The target was the UPF0223 protein B1NLA3E_05775 from Bacillales.

Target sequence: MEYQYPIEIDWSTNEIVDVIKFFECVEKGYEKGIDREELMKAYRRFKEIVPGKAQEKKICAEFEETSGFSPYLTVKAGKESNGLKIIKMKKR

Starting minibinder: QSELERIFEEGLRELERAARAGNRRELRRLFRKYKRRLERRGERGDRYARRLARAFERYHELVVERYQ

Predicted complex (target, then binder):
Amino acid sequence: MEYQYPIEIDWSTNEIVDVIKFFECVEKGYEKGIDREELMKAYRRFKEIVPGKAQEKKICAEFEETSGFSPYLTVKAGKESNGLKIIKMKKR
Amino acid sequence: QSELERIFEEGLRELERAARAGNRRELRRLFRKYKRRLERRGERGDRYARRLARAFERYHELVVERYQ
């Protein structure tokens, strides 16, 4: 039915909100597009909450598995964009 | 900062508190209360509220599992 967000129980309430905002940016990227600056700001905050690469990969993979949206590819597109304001992802 | 986020954050705190105390009746009551508040906003077209409701359900599962 609807997919769930990966959440770590030890995060503070503010951290949970900010992680959801990052995944919202990913969702928007696959829908109508997401502002690059907004996406990258949300990602930087997500990395503050989840600084370890292994944990980041685990959480993002869990989200992708249930939603079909890739946080990795979305962030990669944001990093590699050459001045584009909007990141628009395509489903395979 | 938003009213919706404030409702969500308070709900998370209340769930953990009730789960930690072992108060299963209160945990169920709080889950229904806050989930419904978020869902009502989502039914009115607030997509962010629907996202928060999904996250709220997941958090409820985690606190139930942790504090059984």
């Amino acid at each position: 039915m609807e997919y769930q967000y990966p959440i770590e129980i030890d995060w503070s309430t503010n951290e949970i909100v900010d992680v959801i905002k990052f995944f919202e940016c990913v969702e928007k990227g696959y829908e109508k597009g997401i502002d690059r600056e907004e996406l990258m700001k949300a990602y930087r905050r997500f990395k503050e909450i989840v600084p370890g690469k292994a944990q980041e990969k685990k959480i993002c993979a869990e989200f992708e598995e249930t939603s079909g949206f890739s946080p990795y590819l979305t962030v990669k597109a944001g990093k590699e964009s050459n001045g584009l304001k909007i990141i628009k992802m395509k489903k395979r | 900062q938003s009213e919706l986020e404030r409702i969500f954050e308070e709900g998370l705190r209340e769930l953990e508190r009730a789960a930690r105390a072992g108060n299963r009746r209160e945990l169920r009551r709080l889950f229904r209360k806050y989930k419904r508040r978020l869902e009502r906003r989502g039914e009115r077209g607030d997509r962010y509220a629907r996202r928060l409701a999904r996250a709220f359900e997941r958090y409820h599962e985690l606190v139930v599992e942790r504090y059984q």

All structures were modelled, and whether a change strengthened, weakened or maintained binding was decided by computation, not measurement.

## Variant 1: positions 5, 8, 58 and 66

Four binder residues changed together: glutamate 5 to proline, phenylalanine 8 to valine, arginine 58 to glutamine and arginine 66 to leucine. The variant ranked far worse than its parent, the starting design. In the parent's first helix, Glu5 formed a salt bridge with target Lys21, and Phe8 lay against target Ile16, Val17 and Ile20. In its third helix, Arg58 touched target Gln4 and Ile7, and Arg66 paired with target Asp10. The variant could not be placed reliably on the target, and no single change could be blamed.

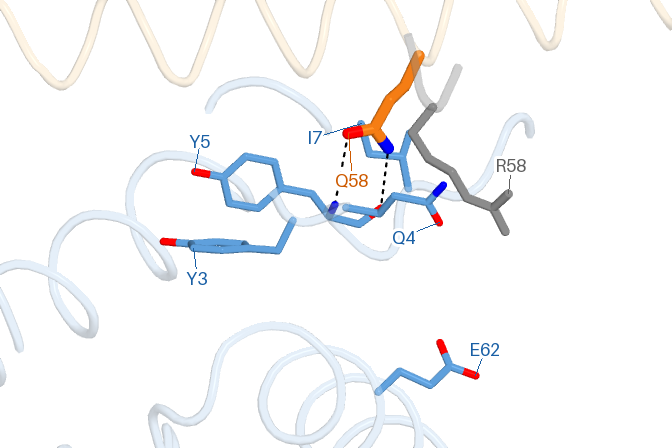
Binder arginine 58 to glutamine, with the old side chain gray, the new one orange, and target residues including Gln4 and Ile7 blue. Here and below, any dashes link polar atoms that lie close in one sampled model; the description keeps to bonds found in a majority of the models.

## Variant 2: position 51

Changing arginine 51 to tyrosine, in the third helix, made the design rank far worse. The arginine had rested on target Tyr5 while forming salt bridges with target Glu24 and Glu27. Tyrosine touched all of these but carried no charge to pair with the glutamates, suggesting that this acidic patch needed a positive partner.

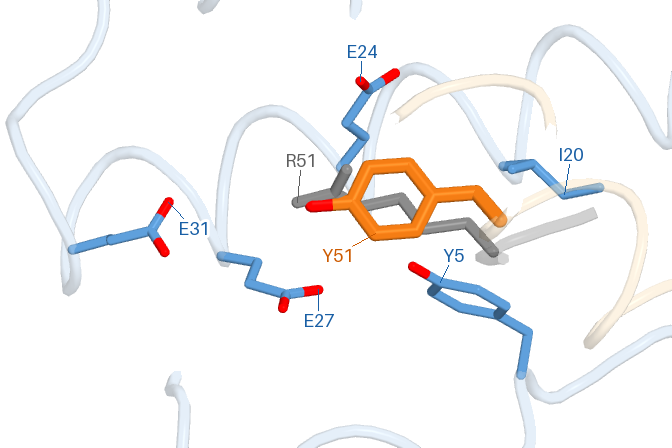
Binder arginine 51 to tyrosine, near target Tyr5, Glu24 and Glu27.

## Variant 3: position 9

With glutamate 9 changed to phenylalanine in the first helix, the design ranked far worse. The glutamate had lain against target Thr13 and Val17, and the ring kept those contacts and added Asn14. The contacts did not explain the drop, although a large nonpolar ring may have suited this partly polar surface poorly.

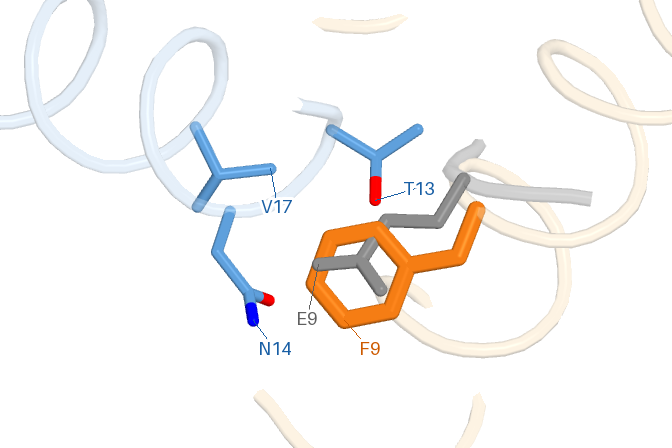
Binder phenylalanine replacing glutamate 9, with target Thr13, Asn14 and Val17.

## Variant 4: positions 5, 9, 51 and 62

This variant combined glutamate 5 to methionine, glutamate 9 to methionine, arginine 51 to alanine and leucine 62 to serine. It ranked far worse, and its binding mode was uncertain. The changes removed the charges that had paired with target Lys21, Glu24 and Glu27, along with the leucine covering target Ile7. Losing Arg51 was a plausible contributor, given variant 2.

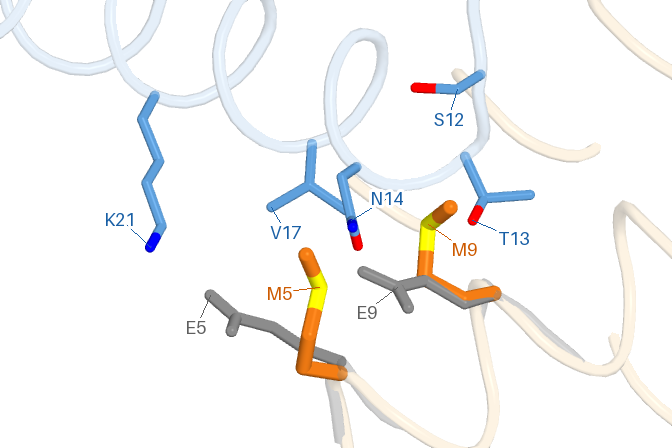
Binder glutamates 5 and 9 to methionine near target Thr13, Val17 and Lys21, with the variant laid onto the parent's pose.

## Variant 5: positions 20, 35, 48 and 59

The changes were arginine 20 to lysine, lysine 35 to histidine, tyrosine 48 to glutamine and tyrosine 59 to phenylalanine. Together they ranked worse. Positions 20 and 35 made no lasting target contact before or after. Gln48 hydrogen-bonded to target Glu24, where the tyrosine had packed, and Phe59 exchanged target Ile9 for Thr13 while keeping Ile16. The whole binder shifted, and its Glu5 left target Lys21 to approach the like-charged Glu24, a possible source of the penalty.

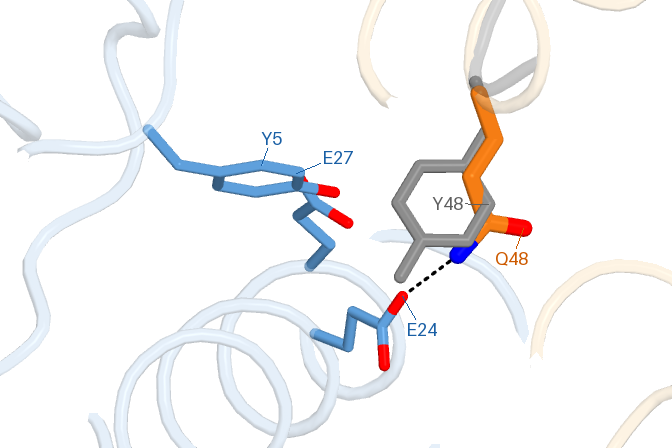
Binder tyrosine 48 to glutamine near target Tyr5, Glu24 and Glu27, with the parent laid onto the new pose.

## Variant 6: position 55

Alanine 55 to valine, in the third helix, ranked worse. Alanine had touched target Ile20, and valine also reached Tyr5 and Ile7. Nearby contacts rearranged, with binder Arg51 no longer packing against target Glu24 and binder Val63 leaving target Ile9. The branched side chain probably crowded a closely fitting site.

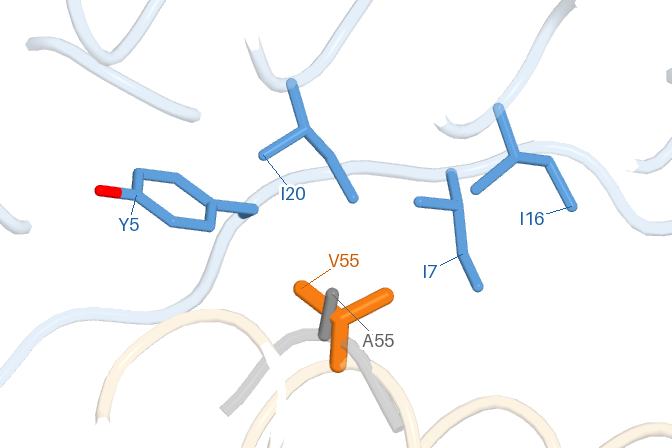
Binder alanine 55 to valine, among target Tyr5, Ile7, Ile16 and Ile20.

## Variant 7: position 57

Shortening glutamate 57 to aspartate gave a design that ranked better, and it became the parent. The glutamate, in the third helix, had only grazed target Gln4, while aspartate kept the charge and made no persistent target contact. These contacts offered no clear reason for the gain.

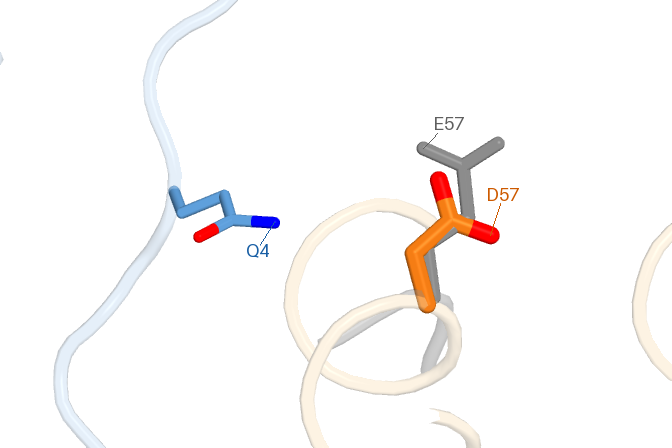
Binder glutamate 57 to aspartate, with target Gln4.

## Variant 8: positions 5, 8, 9 and 54

Glutamate 5 to serine, phenylalanine 8 to isoleucine, glutamate 9 to serine and arginine 54 to leucine together ranked far worse. In the parent, the three first-helix residues all touched target Val17, and Glu9 hydrogen-bonded to target Thr13. Binder Arg54 formed salt bridges with target Glu2 and Glu27 and hydrogen bonds with Tyr5 and the Tyr3 backbone. With both contacting helices altered, no dependable complex emerged, and the cause remained unresolved.

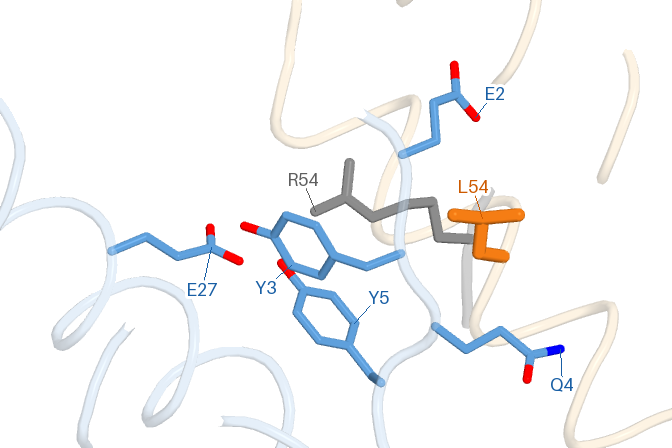
Binder arginine 54 to leucine, near target Glu2, Tyr3, Tyr5 and Glu27.

## Variant 9: positions 8, 13, 48 and 55

A variant carrying phenylalanine 8 to glutamate, arginine 13 to glutamine, tyrosine 48 to arginine and alanine 55 to glutamine ranked far worse. Its position on the target was unclear. The parent's Arg13 had only brushed target Thr13, and its Tyr48 had leaned on target Lys21. Likelier liabilities were a charge where Phe8 had met the nonpolar target Ile16 and Val17, and a longer, polar residue facing target Ile20 from position 55.

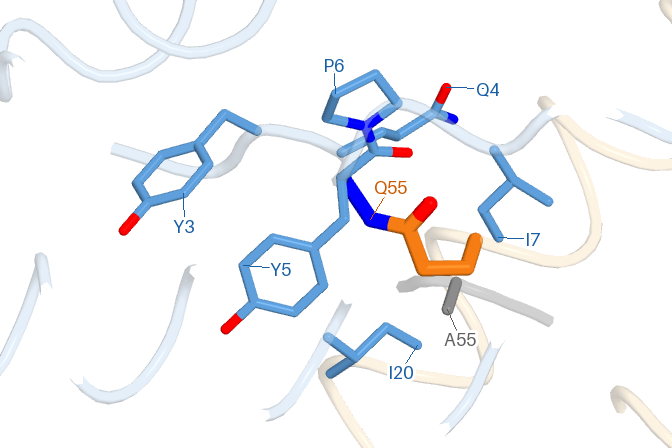
Binder alanine 55 to glutamine, near target Tyr5, Ile7 and Ile20.

## Variant 10: position 55

When alanine 55 was changed to tyrosine, the design ranked far worse. Like valine, the ring extended beyond target Ile20 to Tyr5 and Ile7. Meanwhile binder Glu9 lost its hydrogen bond to target Thr13, and binder Arg54 lost its bond to the target's Tyr3 backbone. Added bulk here apparently disturbed the fit of both helices.

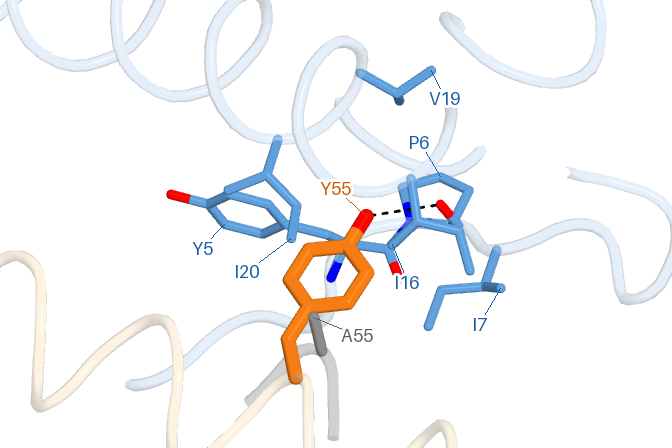
Binder tyrosine replacing alanine 55, with target Tyr5, Ile7, Ile16 and Ile20.

## Variant 11: positions 9, 12, 48 and 57

Four changes came together: glutamate 9 to aspartate, leucine 12 to lysine, tyrosine 48 to glutamine and aspartate 57 to glutamate. The variant ranked better and became the parent, carrying all four forward, including the reversal at position 57.

Asp9 kept the hydrogen bond to target Thr13 but no longer reached Asn14 or Val17. Lys12 preserved leucine's contact with target Ile16 and added a hydrogen bond to the Trp11 backbone, a dual role suited to its hydrocarbon stem and amino tip. Gln48 and Glu57 only skimmed the target. Binder Arg51 gained contact with target Ile20, while the salt bridges to target Lys21 and Glu2 disappeared. The gain could not be assigned to any one change.

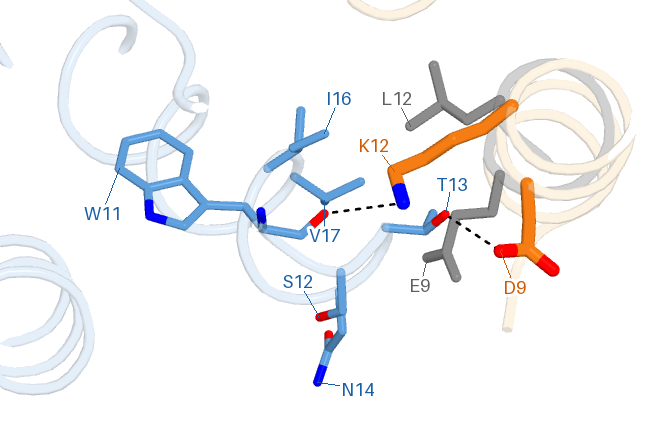
Binder leucine 12 to lysine and glutamate 9 to aspartate, near target Trp11, Thr13 and Ile16.

## Variant 12: positions 5, 52, 59 and 62

Combining glutamate 5 to methionine, leucine 52 to tryptophan, tyrosine 59 to tryptophan and leucine 62 to tyrosine made the design rank far worse. The parent's Glu5 and Leu52 had sat by target Val17, while its Tyr59 and Leu62 covered the target loop at Ile7 and Ile9. No convincing pose was found, perhaps because three enlarged side chains overfilled the face of the third helix.

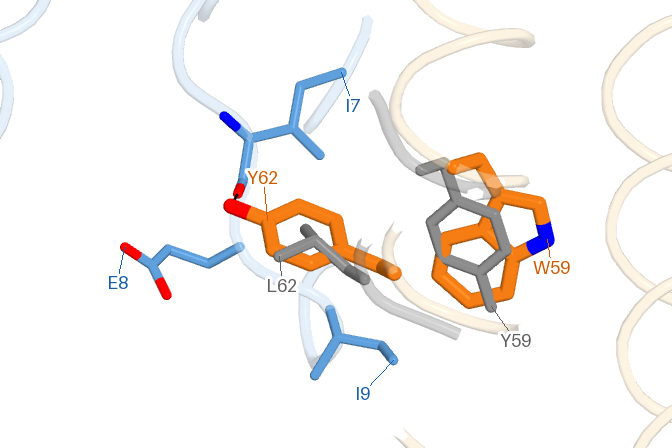
Binder leucine 62 to tyrosine and tyrosine 59 to tryptophan, beside target Ile7, Glu8 and Ile9.

## Variant 13: positions 9, 54, 55 and 58

Here the changes were aspartate 9 to glutamate, arginine 54 to tyrosine, alanine 55 to arginine and arginine 58 to tyrosine. The design ranked far worse and could not be positioned with confidence. Glutamate 9 had been accommodated in earlier parents. The other changes replaced the binder's polar links to target Tyr3, Tyr5 and Glu27 and added bulk near target Ile7 and Ile20. Arginine 55 was a particular suspect, since enlarging that residue alone had twice been unfavorable.

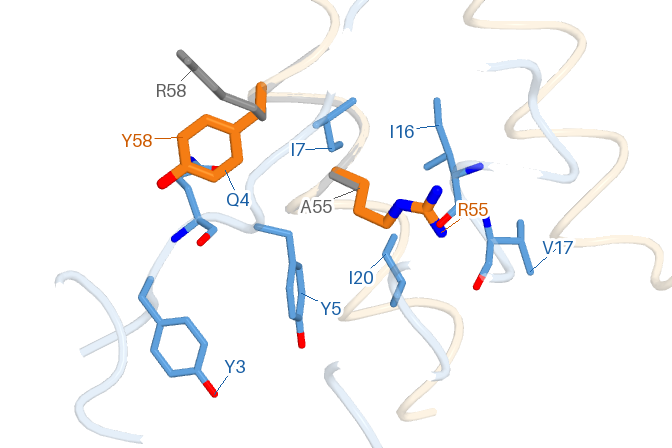
Binder arginine 58 to tyrosine and alanine 55 to arginine near target Tyr5, Ile7 and Ile20, with the variant laid onto the parent's pose.

## Variant 14: positions 51, 52, 58 and 59

Arginine 51 to leucine, leucine 52 to methionine, arginine 58 to phenylalanine and tyrosine 59 to methionine jointly ranked far worse. Leu51 still packed against target Tyr5, Ile20 and Glu24, but lost arginine's salt bridges and its hydrogen bond to Tyr5. Met52 settled on target Val17, and Phe58 and Met59 both touched target Ile7. Neither this nonpolar packing nor a new salt bridge from binder Arg47 to target Glu27 was enough, consistent with a need for the charge at position 51.

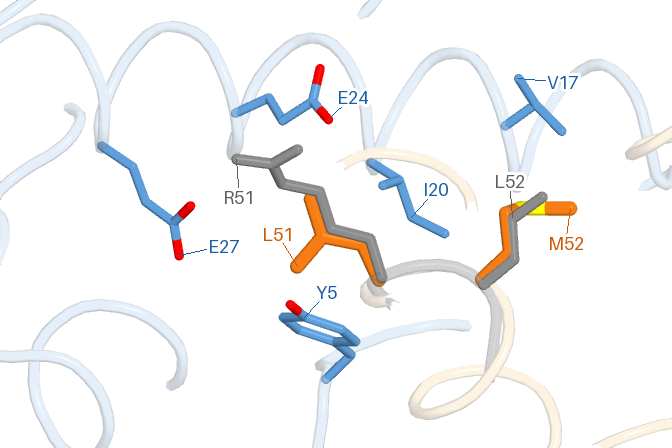
Binder arginine 51 to leucine and leucine 52 to methionine, near target Val17, Ile20, Glu24 and Glu27.

## Variant 15: positions 12, 47, 51 and 54

With lysine 12 to phenylalanine, arginine 47 to asparagine, arginine 51 to tryptophan and arginine 54 to glycine, the design ranked far worse. The model gave no trustworthy arrangement of the two proteins. The binder had lost the side chain bonding to the target's Trp11 backbone and the arginines pairing with target Glu24, Glu27 and Glu31. Leaving that acidic stretch unmatched was a likely cause, and glycine may also have loosened the helix.

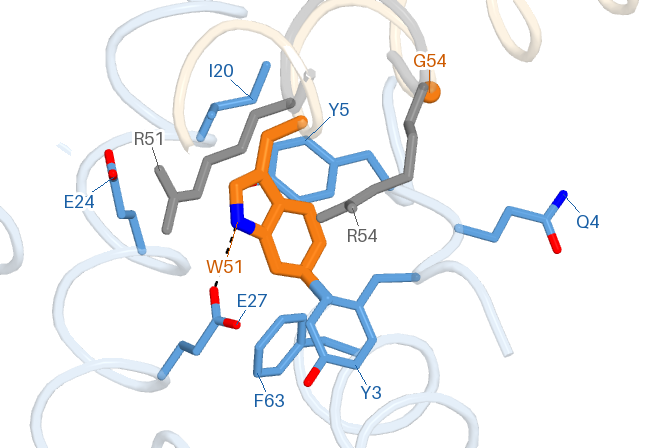
Binder arginine 51 to tryptophan and arginine 54 to glycine, near target Tyr5, Glu24 and Glu27.

## Variant 16: positions 2, 8, 12 and 54

Serine 2 to asparagine, phenylalanine 8 to leucine, lysine 12 to methionine and arginine 54 to alanine left the design ranking about the same, and the parent was kept. Position 2, in a loop, stayed clear of the target. Leu8 touched target Thr13 instead of Ile16, and Met12 touched both but gave up the bond to the Trp11 backbone. Ala54 retained only packing against target Tyr5. Arg54's extensive polar network therefore seemed dispensable, at least in this combination, where binder Arg51 still paired with target Glu27.

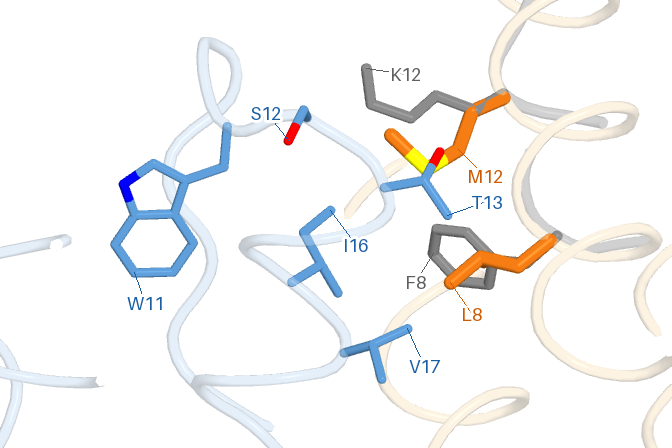
Binder lysine 12 to methionine and phenylalanine 8 to leucine, near target Trp11, Thr13 and Ile16.

## Variant 17: positions 47, 51, 62 and 66

This variant joined arginine 47 to isoleucine, arginine 51 to glycine, leucine 62 to methionine and arginine 66 to lysine. It ranked far worse. Ile47 and Gly51 hardly reached the target, leaving its Glu24 and Glu31 without their former partners. Met62 added target Glu8 to leucine's contacts with Ile7 and Ile9, while Lys66 stayed on Ile9 but lost the salt bridge to target Asp10. The loss of charge pairing probably outweighed the extra packing.

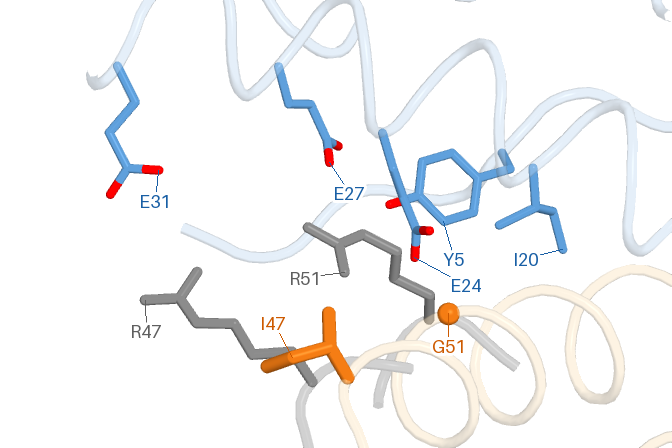
Binder arginine 51 to glycine and arginine 47 to isoleucine, near target Glu24, Glu27 and Glu31.

## Variant 18: position 58

Arginine 58 to methionine ranked worse. Both side chains lay against target Ile7 from the third helix, so the contacts did not account for the difference. Arginine's positive charge may have helped at longer range on this acidic target.

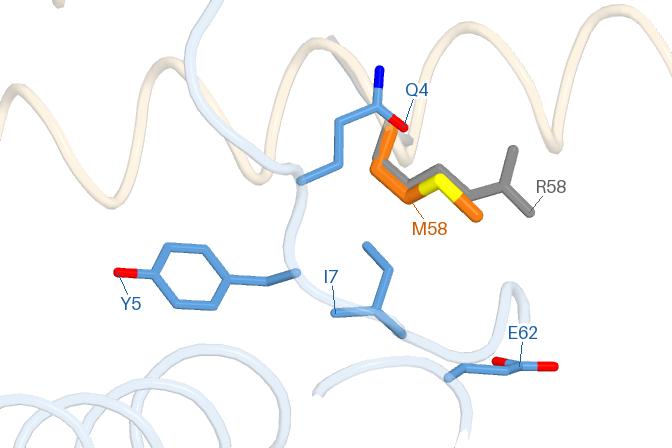
Binder arginine 58 to methionine, with target Gln4, Tyr5, Ile7 and Glu62.

## The resulting design

Variant 11 was the best overall and ranked far better than the start, with a confidently predicted interface. Its net changes were glutamate 9 to aspartate, leucine 12 to lysine and tyrosine 48 to glutamine.

Final sequence: QSELERIFDEGKRELERAARAGNRRELRRLFRKYKRRLERRGERGDRQARRLARAFERYHELVVERYQ

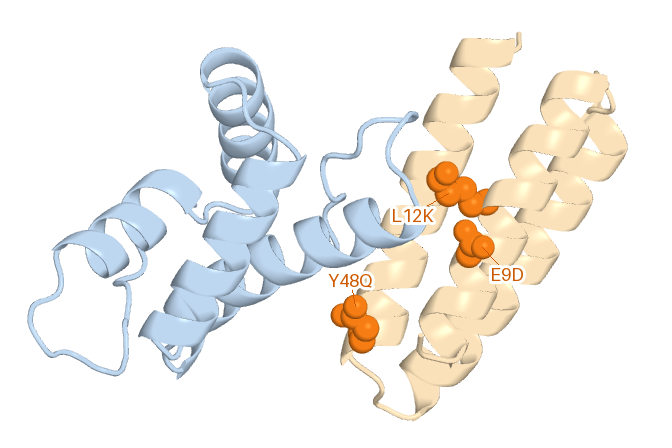
The whole final complex, with the target pale blue, the binder pale orange and the side chains differing from the start as orange spheres.

The predictions favored a binder that met the target's acidic helix face with positive charge and covered its exposed nonpolar residues without crowding them. The clearest preference was for binder Arg51, paired with target Glu24 and Glu27, since every variant lacking it ranked far worse. Binder Arg47 and Arg66 added salt bridges to target Glu31 and Asp10, though neither was tested alone. Arg54 appeared replaceable by alanine in one combination.

Along the target's Ile7 and Ile9, the favored binder placed Arg58, Tyr59 and Leu62, with arginine preferred to methionine at 58. Position 55, facing target Ile20, did best as a small alanine. In the first helix, Phe8 and Lys12 covered target Ile16, although leucine and methionine were tolerated there together, and a short, polar Asp9 hydrogen-bonded to target Thr13. The predictions argued against neutralizing position 51, enlarging position 55 or putting phenylalanine at position 9, even when the replacement touched more of the target.